Binder edits against a Microbulbifer carboxymuconolactone decarboxylase-like domain-containing protein

Target sequence: MMSSIPLVECPDSDEGVRVFAEIQDELGGIPSIFRVYAHHEGLLEANWEKFKAVMLHGCLSAQLKEAIGLAVSADNHCDYGIYHHSTSLQMLGVDTAEIMRIRTDPKHVHFSEKEHALFDLARNANSAPDDHRQHLIAEARKLGARDDELLEALGVMELVLGFNHLAEVLSLVPTRTPHQK

Starting minibinder sequence: EKDPVQLLLDDVEEEFEGLPNIEEARAEVVVDFIVAMIEQFAEKGEKYGLTEEDIEELMEAVEKFKESGDREEFAEELIELLREILERTRRR

Computed backbone of the complex, before any changes:
């Protein structure tokens, strides 16, 4: 038994087929989260467009954004998110020790001062009290983060939290075979 | 900043502690991930200060698990081995 809602293999609509083709092209495979969304064309389209804007395009490095995703997923105890973000970091060539550091010793992750501030903000903002949130934002700005960079880092956190919650509710299991581009 | 072996040990302990609380299909994925992580760590073992013997013992534990499928045995052996490697590395 897999997820609580069956994974779509082939969408029934022309738009669903187009979106799956694009996901395949960009990611080298179609993650379970998008196969579940494919039961609802509007959610599939909206979430894929948001994923592209936040994770694939933008101003922050892929390594920083995947690290945020991993840390958020680890803090949520979401195995689906941990697997996907760890695998993405491995494919980006990030050292195994650094991947483990992101999960279990995040204070010592190896980023520039600005990137570390963005990582700390995105990792902690969801659960932090208001004065600490303001402090994290102020520190990132002090270190040169622009408003689009702040929003992108927080956008990663927001996207990943949503994916984590849906994956847990539906008991999603990632594909066991890695996908390549 | 923690020793890379300590990071691996922390991660392994946390993952195995959580296994009884999750569904079997998900547990299989988590264990597959642990195996892959150990294999990658061992492959670059000299970078992390592992001796050839350390690498061989890690890989033996992995191969034994692949043959038996016994997660509890794998967890116990892996955790003990990583603790022993930490002690040997710190003495040097």
């Amino acid at each position: 038994m897999m997820s609580s809602i069956p994974l779509v293999e082939c969408p029934d609509s022309d738009e669903g087929v187009r979106v799956f083709a694009e996901i395949q092209d960009e990611l080298g495979g179609i993650p379970s989260i998008f196969r579940v969304y494919a039961h609802h064309e509007g959610l599939l389209e909206a979430n894929w467009e948001k994923f592209k804007a936040v994770m694939l395009h933008g101003c922050l490095s892929a390594q920083l954004k995947e690290a945020i995703g991993l840390a958020v997923s680890a803090d949520n105890h979401c195995d689906y998110g941990i697997y996907h973000h760890s695998t993405s970091l491995q494919m980006l060539g990030v050292d195994t020790a650094e991947i483990m550091r992101i999960r279990t010793d995040p204070k010592h992750v190896h980023f520039s001062e600005k990137e570390h501030a963005l990582f700390d903000l995105a990792r902690n903002a969801n659960s932090a009290p208001d004065d600490h949130r303001q402090h994290l934002i102020a520190e990132a700005r002090k270190l040169g983060a622009r408003d689009d960079e702040l929003l992108e880092a927080l956008g990663v956190m927001e996207l990943v939290l949503g994916f984590n919650h849906l994956a847990e509710v539906l008991s999603l299991v990632p594909t066991r075979t890695p996908h390549q581009k | 900043e923690k020793d890379p072996v300590q990071l691996l040990l922390d991660d392994v302990e946390e993952e195995f502690e959580g296994l009884p609380n999750i569904e079997e299909a998900r547990a299989e994925v988590v264990v597959d991930f642990i195996v892959a992580m150990i294999e990658q760590f061992a492959e670059k073992g000299e970078k992390y200060g592992l001796t050839e013997e350390d690498i061989e013992e890690l890989m033996e534990a992995v191969e034994k698990f692949k043959e038996s499928g016994d997660r509890e045995e794998f967890a116990e052996e892996l955790i003990e081995l990583l603790r022993e490697i930490l002690e040997r590395t710190r003495r040097r």

All structures and binding effects here are computed, not measured.

1. Next to the running best, at first the starting design, the E28D variant is predicted to bind the target far worse. E28, on the binder's second helix, forms a salt bridge with target R176. Aspartate keeps the charge but is one carbon shorter, so it may fail to reach. The variant cannot be placed reliably on the target, which leaves that explanation unchecked. E28 stays.

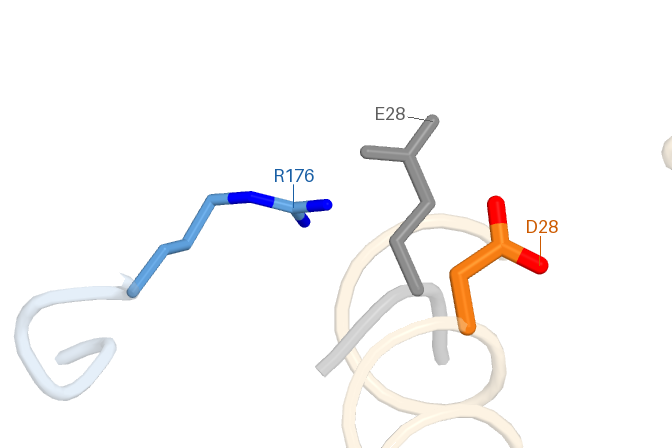
E28D laid onto the earlier design's pose near target R176, with the old side chain gray, the new one orange and the target blue. The close-ups each come from a single predicted structure, whose polar contacts are dashed; some don't hold up in repeat predictions, and the text doesn't count them.

2. The predicted effect of Q40V is strongly unfavorable for binding. Binder Q40, on the second helix, hydrogen bonds to target Q90, whereas the variant has no dependable binding mode. Valine's short side chain cannot make that bond, and its branching suits a helix less well. Either property could contribute, and the edit is dropped.

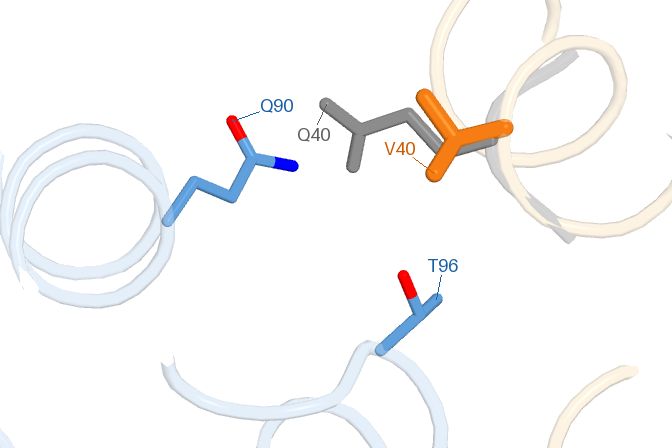
Q40V laid onto the earlier design's pose, with target Q90 and T96.

3. With Y48W, modelled binding deteriorates versus the running best. Y48, further along the binder's second helix, rests against target D95 and A97 and hydrogen bonds to D95. Tryptophan keeps the packing but loses the bond, and binder M37 loses contact with target M100. The tyrosine hydroxyl therefore seems to offer something that a larger ring does not replace. Y48 stays.

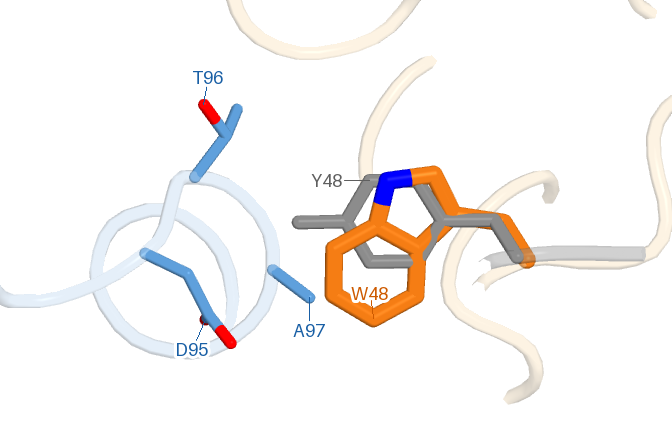
Y48W beside target D95, T96 and A97.

4. If the binder takes on D32N, its engagement with the target is expected to be severely impaired. D32 of the binder's second helix pairs with target R176, and no trustworthy complex emerges for the variant. Asparagine has nearly the same size and shape as aspartate but is neutral, which suggests that the negative charge is what matters here. The edit is dropped.

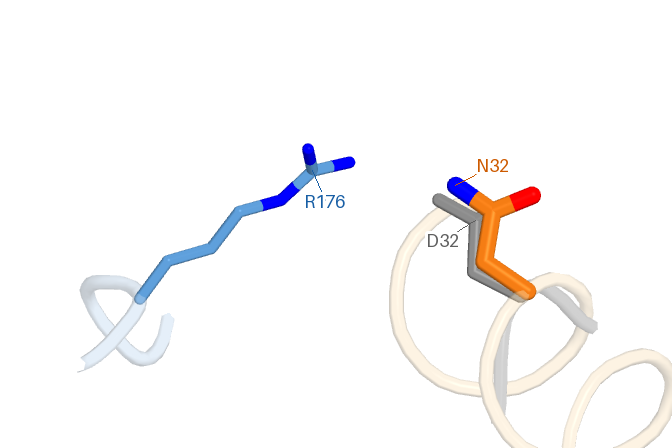
D32N beside target R176.

5. R26H is a predicted regression from the running best. Binder R26, on the second helix, makes salt bridges with target D79 and E168. Histidine instead lies along the target loop from S171 to V173 and hydrogen bonds to the backbone of S171 and L172. Elsewhere, binder E1 gains a backbone bond to target H108, while binder M37 parts from target M100. The new contacts apparently cannot make up for the lost charge pairing, and R26 stays.

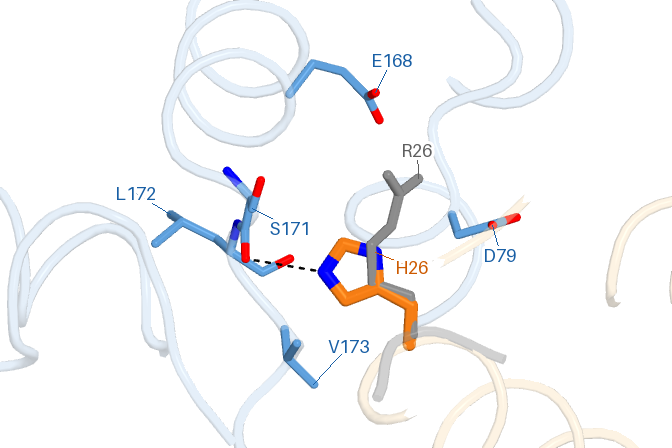
R26H among target D79, E168, S171, L172 and V173.

6. E23S makes predicted binding much stronger. E23 sits in a binder loop and only grazes target M1, and serine has no lasting target contact, so this position's own contacts do not explain the gain. Nearby, binder R26 adds hydrogen bonds to the target backbone at A167 and L172, and binder E15 settles against target R103. A small neutral loop residue may let its neighbors seat better. E23S is carried forward.

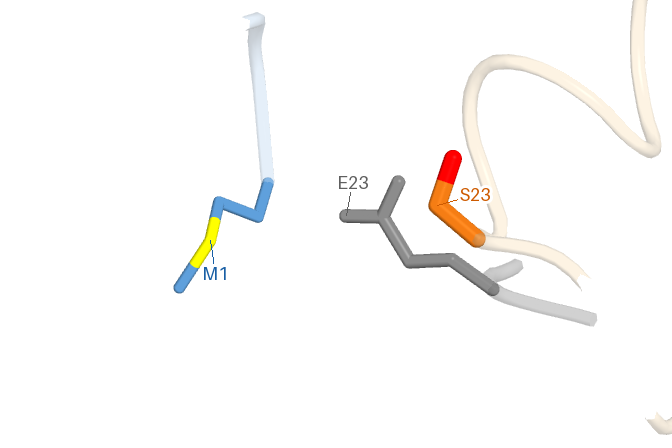
E23S beside target M1.

7. Next to the running best, the A36N variant binds the target better in the prediction. A36, on the binder's second helix, makes no consistent contact, but asparagine reaches target Q90 with a hydrogen bond. Binder Q40 gives up its own bond to that residue and, along with binder F41, now leans on target T96. Binder Y48 adds a bond to the backbone of target A97. The longer polar side chain plausibly lets this whole stretch fit more closely. The running best becomes E23S+A36N.

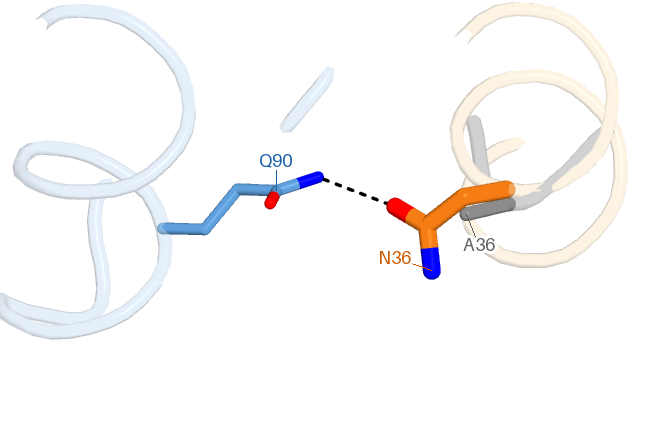
A36N beside target Q90.

8. The computed effect of K2Q is unfavorable for binding. K2, in the binder's opening loop, hydrogen bonds to the backbone of target T104 and holds target D105 through packing and a backbone bond. Glutamine keeps only the D105 contacts. Binder E14 gains a salt bridge with target R103, but the contacts that binder E15, Q40 and Y48 acquired in the previous two rounds disappear. Lysine may help anchor this end of the binder, and it stays.

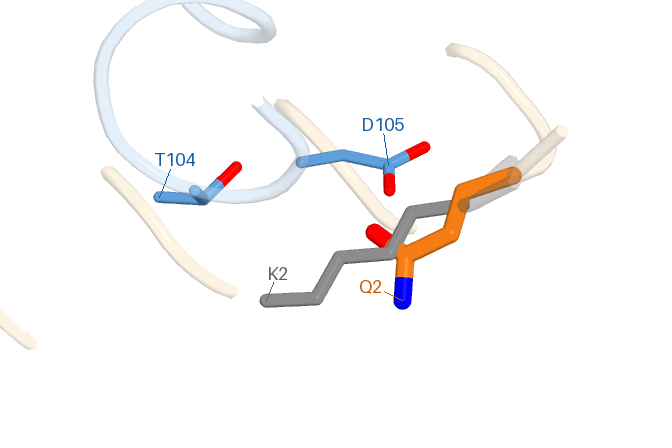
K2Q beside target T104 and D105.

9. With E14R, predicted binding holds about steady versus the running best. E14, on the binder's first helix, only brushes target R103 and T104. Arginine hydrogen bonds to the backbone of R103 but also brings a positive charge close to that residue's own. The attraction and repulsion may roughly cancel, and the edit is not kept.

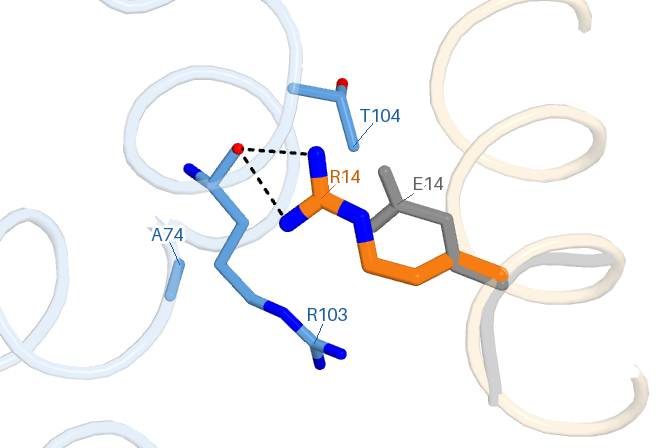
E14R among target A74, R103 and T104.

10. If the binder takes on E14G, its engagement with the target is expected to be largely preserved. Glycine removes the glancing contacts with target R103 and T104, while binder Q40 switches from packing to hydrogen bonding with target T96. Since the side chain can go at little cost, position 14 appears to contribute little. The running best is unchanged.

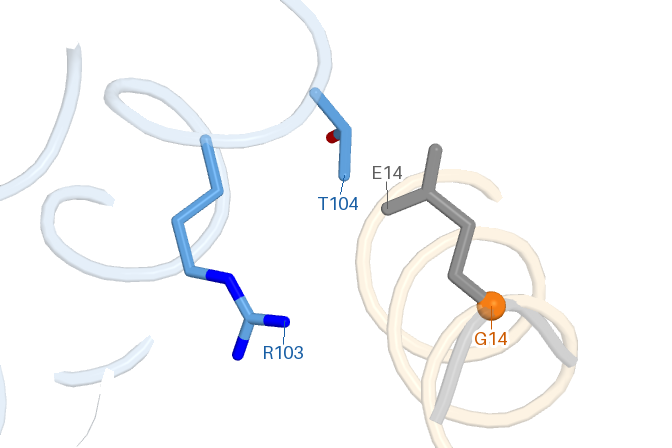
E14G beside target R103 and T104.

11. E15D is a predicted improvement on the running best. E15, on the binder's first helix, forms a salt bridge with target R103 but also lies close to the negative target D79. The shorter aspartate keeps the bridge without that close approach, probably easing repulsion. Binder D11 now presses against target R103, binder E14 pairs with the same arginine, and binder R26 regains its bridge to target D79. The running best becomes E15D+E23S+A36N.

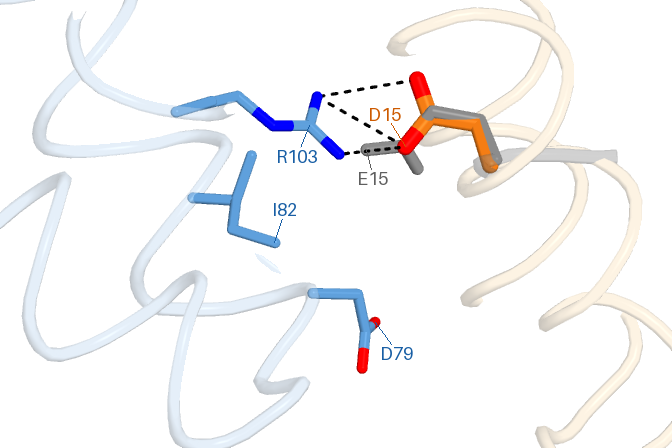
E15D among target D79, I82 and R103.

12. L7K makes predicted binding much weaker. L7, on the binder's first helix, nestles against A97, M100 and R101 of a target helix. The lysine variant finds no convincing placement, so its contacts are unknown. A likely cause is that it puts a positive charge into a largely nonpolar contact, next to the positive target R101. L7 stays.

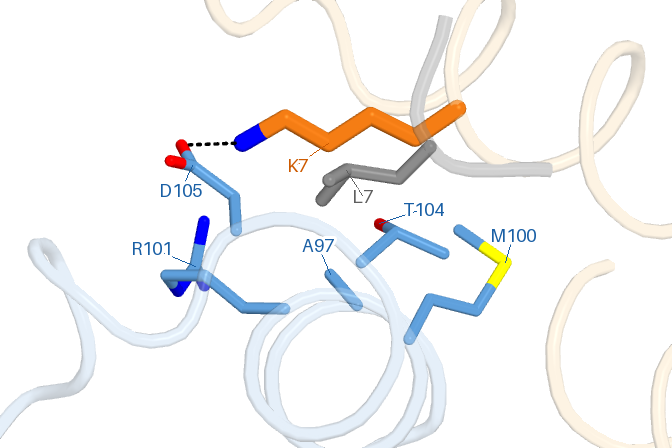
L7K among target A97, M100, R101, T104 and D105.

13. Next to the running best, which now carries D15, the E14R variant is predicted to bind about equally well. This time the edit removes a salt bridge with target R103, and arginine substitutes a hydrogen bond to that residue's backbone and contact with target T104. A modelled salt bridge can thus be dispensable, perhaps because binder D11 and D15 already pair with the same arginine. E14 stays.

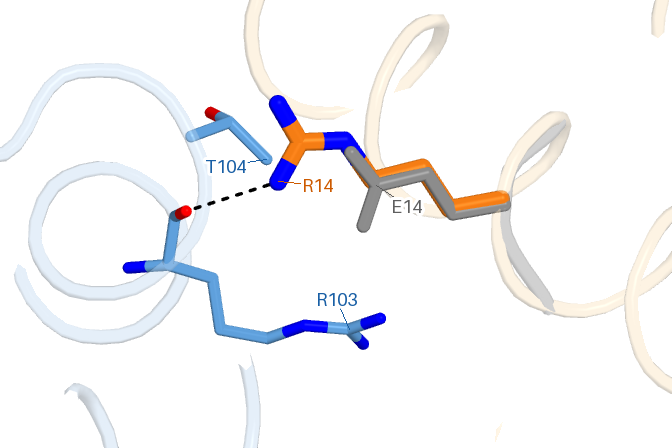
E14R beside target R103 and T104.

14. The predicted effect of E1Y is unfavorable for binding. E1, at the tip of the binder's opening loop, lies against target H108, whereas tyrosine only skims target D105 and H108. Farther away, binder R26 trades its hydrogen bond with target S171 for bonds to the target backbone at A167 and L172. The ring seems to find no surface to settle on, and the edit is dropped.

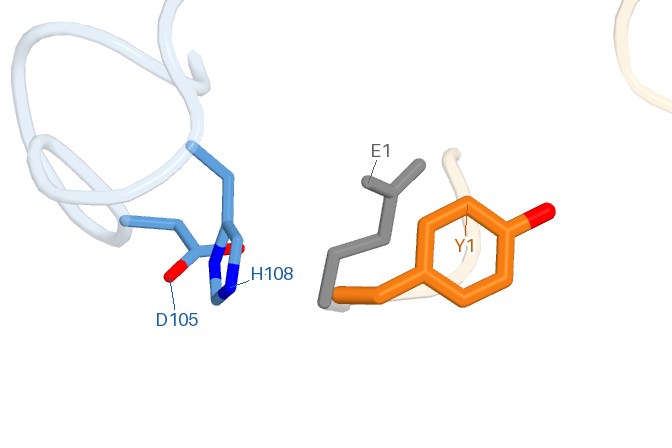
E1Y beside target D105 and H108.

15. With R26K, computed binding deteriorates versus the running best. Binder R26 now bridges target D79 and E168, hydrogen bonds to target S171 and lies along that loop as far as V173. Lysine retains only the E168 bridge and some packing with S171. Positive charge alone thus appears insufficient, probably because arginine's broad guanidinium group can engage several partners at once. R26 stays.

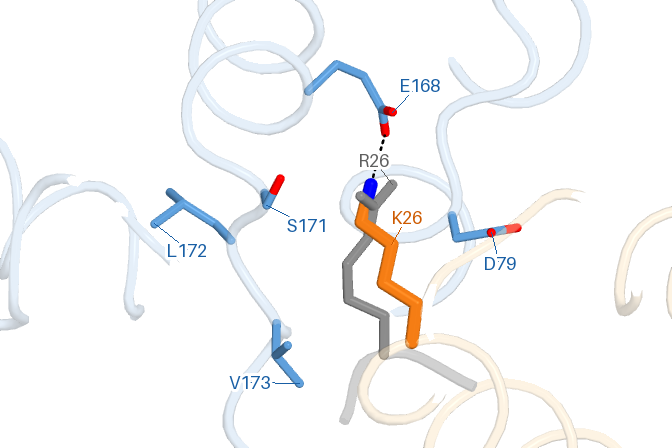
R26K among target D79, E168, S171, L172 and V173.

16. If the binder takes on V30A, its engagement with the target is expected to be roughly preserved. V30, on the binder's second helix, touches target D79, which alanine no longer does. Binder M37 also loses contact with target T96. A nonpolar side chain against an aspartate may be worth little to begin with. The running best keeps V30.

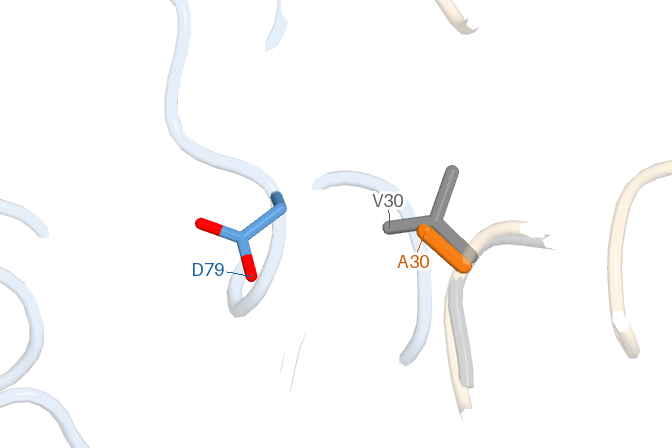
V30A beside target D79.

17. K2Y is a predicted regression from the running best. Tyrosine in this binder loop rests against target T104 and D105 and keeps the backbone bond with D105, but loses lysine's hydrogen bond to the T104 backbone. Contacts also shift elsewhere, with binder L7 leaving target A97 for T104. Glutamine loses the same hydrogen bond in round 8, which points to it as a shared cause. K2 stays.

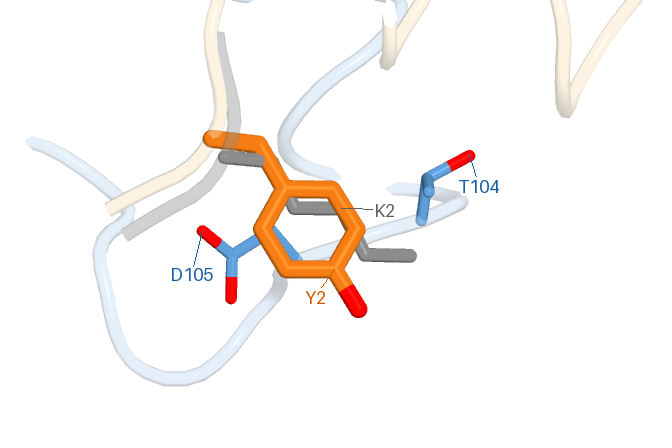
K2Y beside target T104 and D105.

18. R26Y makes predicted binding much weaker. Tyrosine contacts target D79, V173 and P174 and hydrogen bonds to the backbone of target Y80, but the salt bridges with target D79 and E168 are gone. Binder K2, L7 and D10 each lose contact with a part of the target as well, suggesting that the ring displaces the binder. Like histidine and lysine, tyrosine does not reproduce arginine's pairing with both acids, and the edit is dropped.

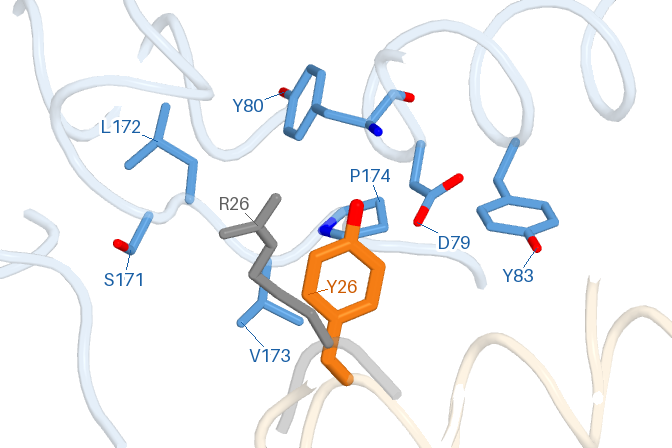
R26Y among target D79, Y80, Y83 and the loop from S171 to P174.

The best design of the series is E15D+E23S+A36N, predicted to bind far better than the start: EKDPVQLLLDDVEEDFEGLPNISEARAEVVVDFIVNMIEQFAEKGEKYGLTEEDIEELMEAVEKFKESGDREEFAEELIELLREILERTRRR

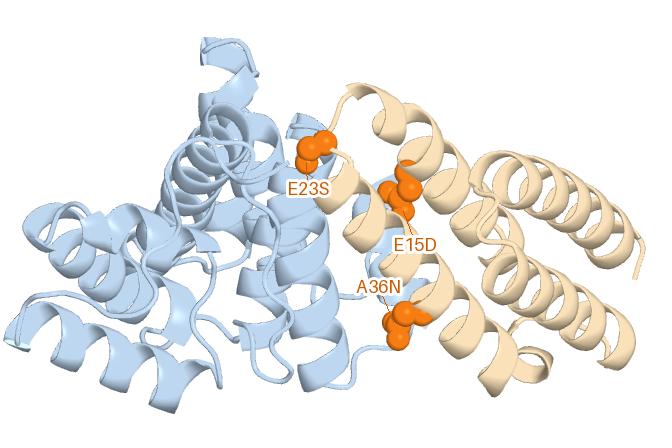
The final complex, with the target pale blue, the binder pale orange and the side chains changed by E15D+E23S+A36N as orange spheres.

Against this target, the predictions favor charged side chains matched in both sign and reach. Binder position 26 does best with arginine facing target D79 and E168, ahead of lysine, histidine and especially tyrosine. Toward target R176, the binder benefits from aspartate at 32 and, at least in the starting design, glutamate at 28, although the latter's bridge is absent from the final model. Binder D11 and D15 pair with target R103, and the shorter acid is preferred at 15, probably because it stays clear of target D79.

The predictions also favor nonpolar packing with polar contacts around it. Binder L7, L8, M37 and F41 cover target M100, and binder V29 and F33 meet target Y83, though of these only L7 is tested by an edit. Around them, the preferred binder residues are lysine at 2 for the backbone of target T104, asparagine at 36 for target Q90, glutamine at 40 near target T96, tyrosine at 48 for target D95, and a small neutral serine at 23. Binder positions 14 and 30 tolerate the edits tried. The predictions argue against lysine at 7, a neutral amide at 32, a shortened acid at 28, valine at 40, tryptophan at 48, glutamine at 2, and tyrosine at either of the binder's first two positions.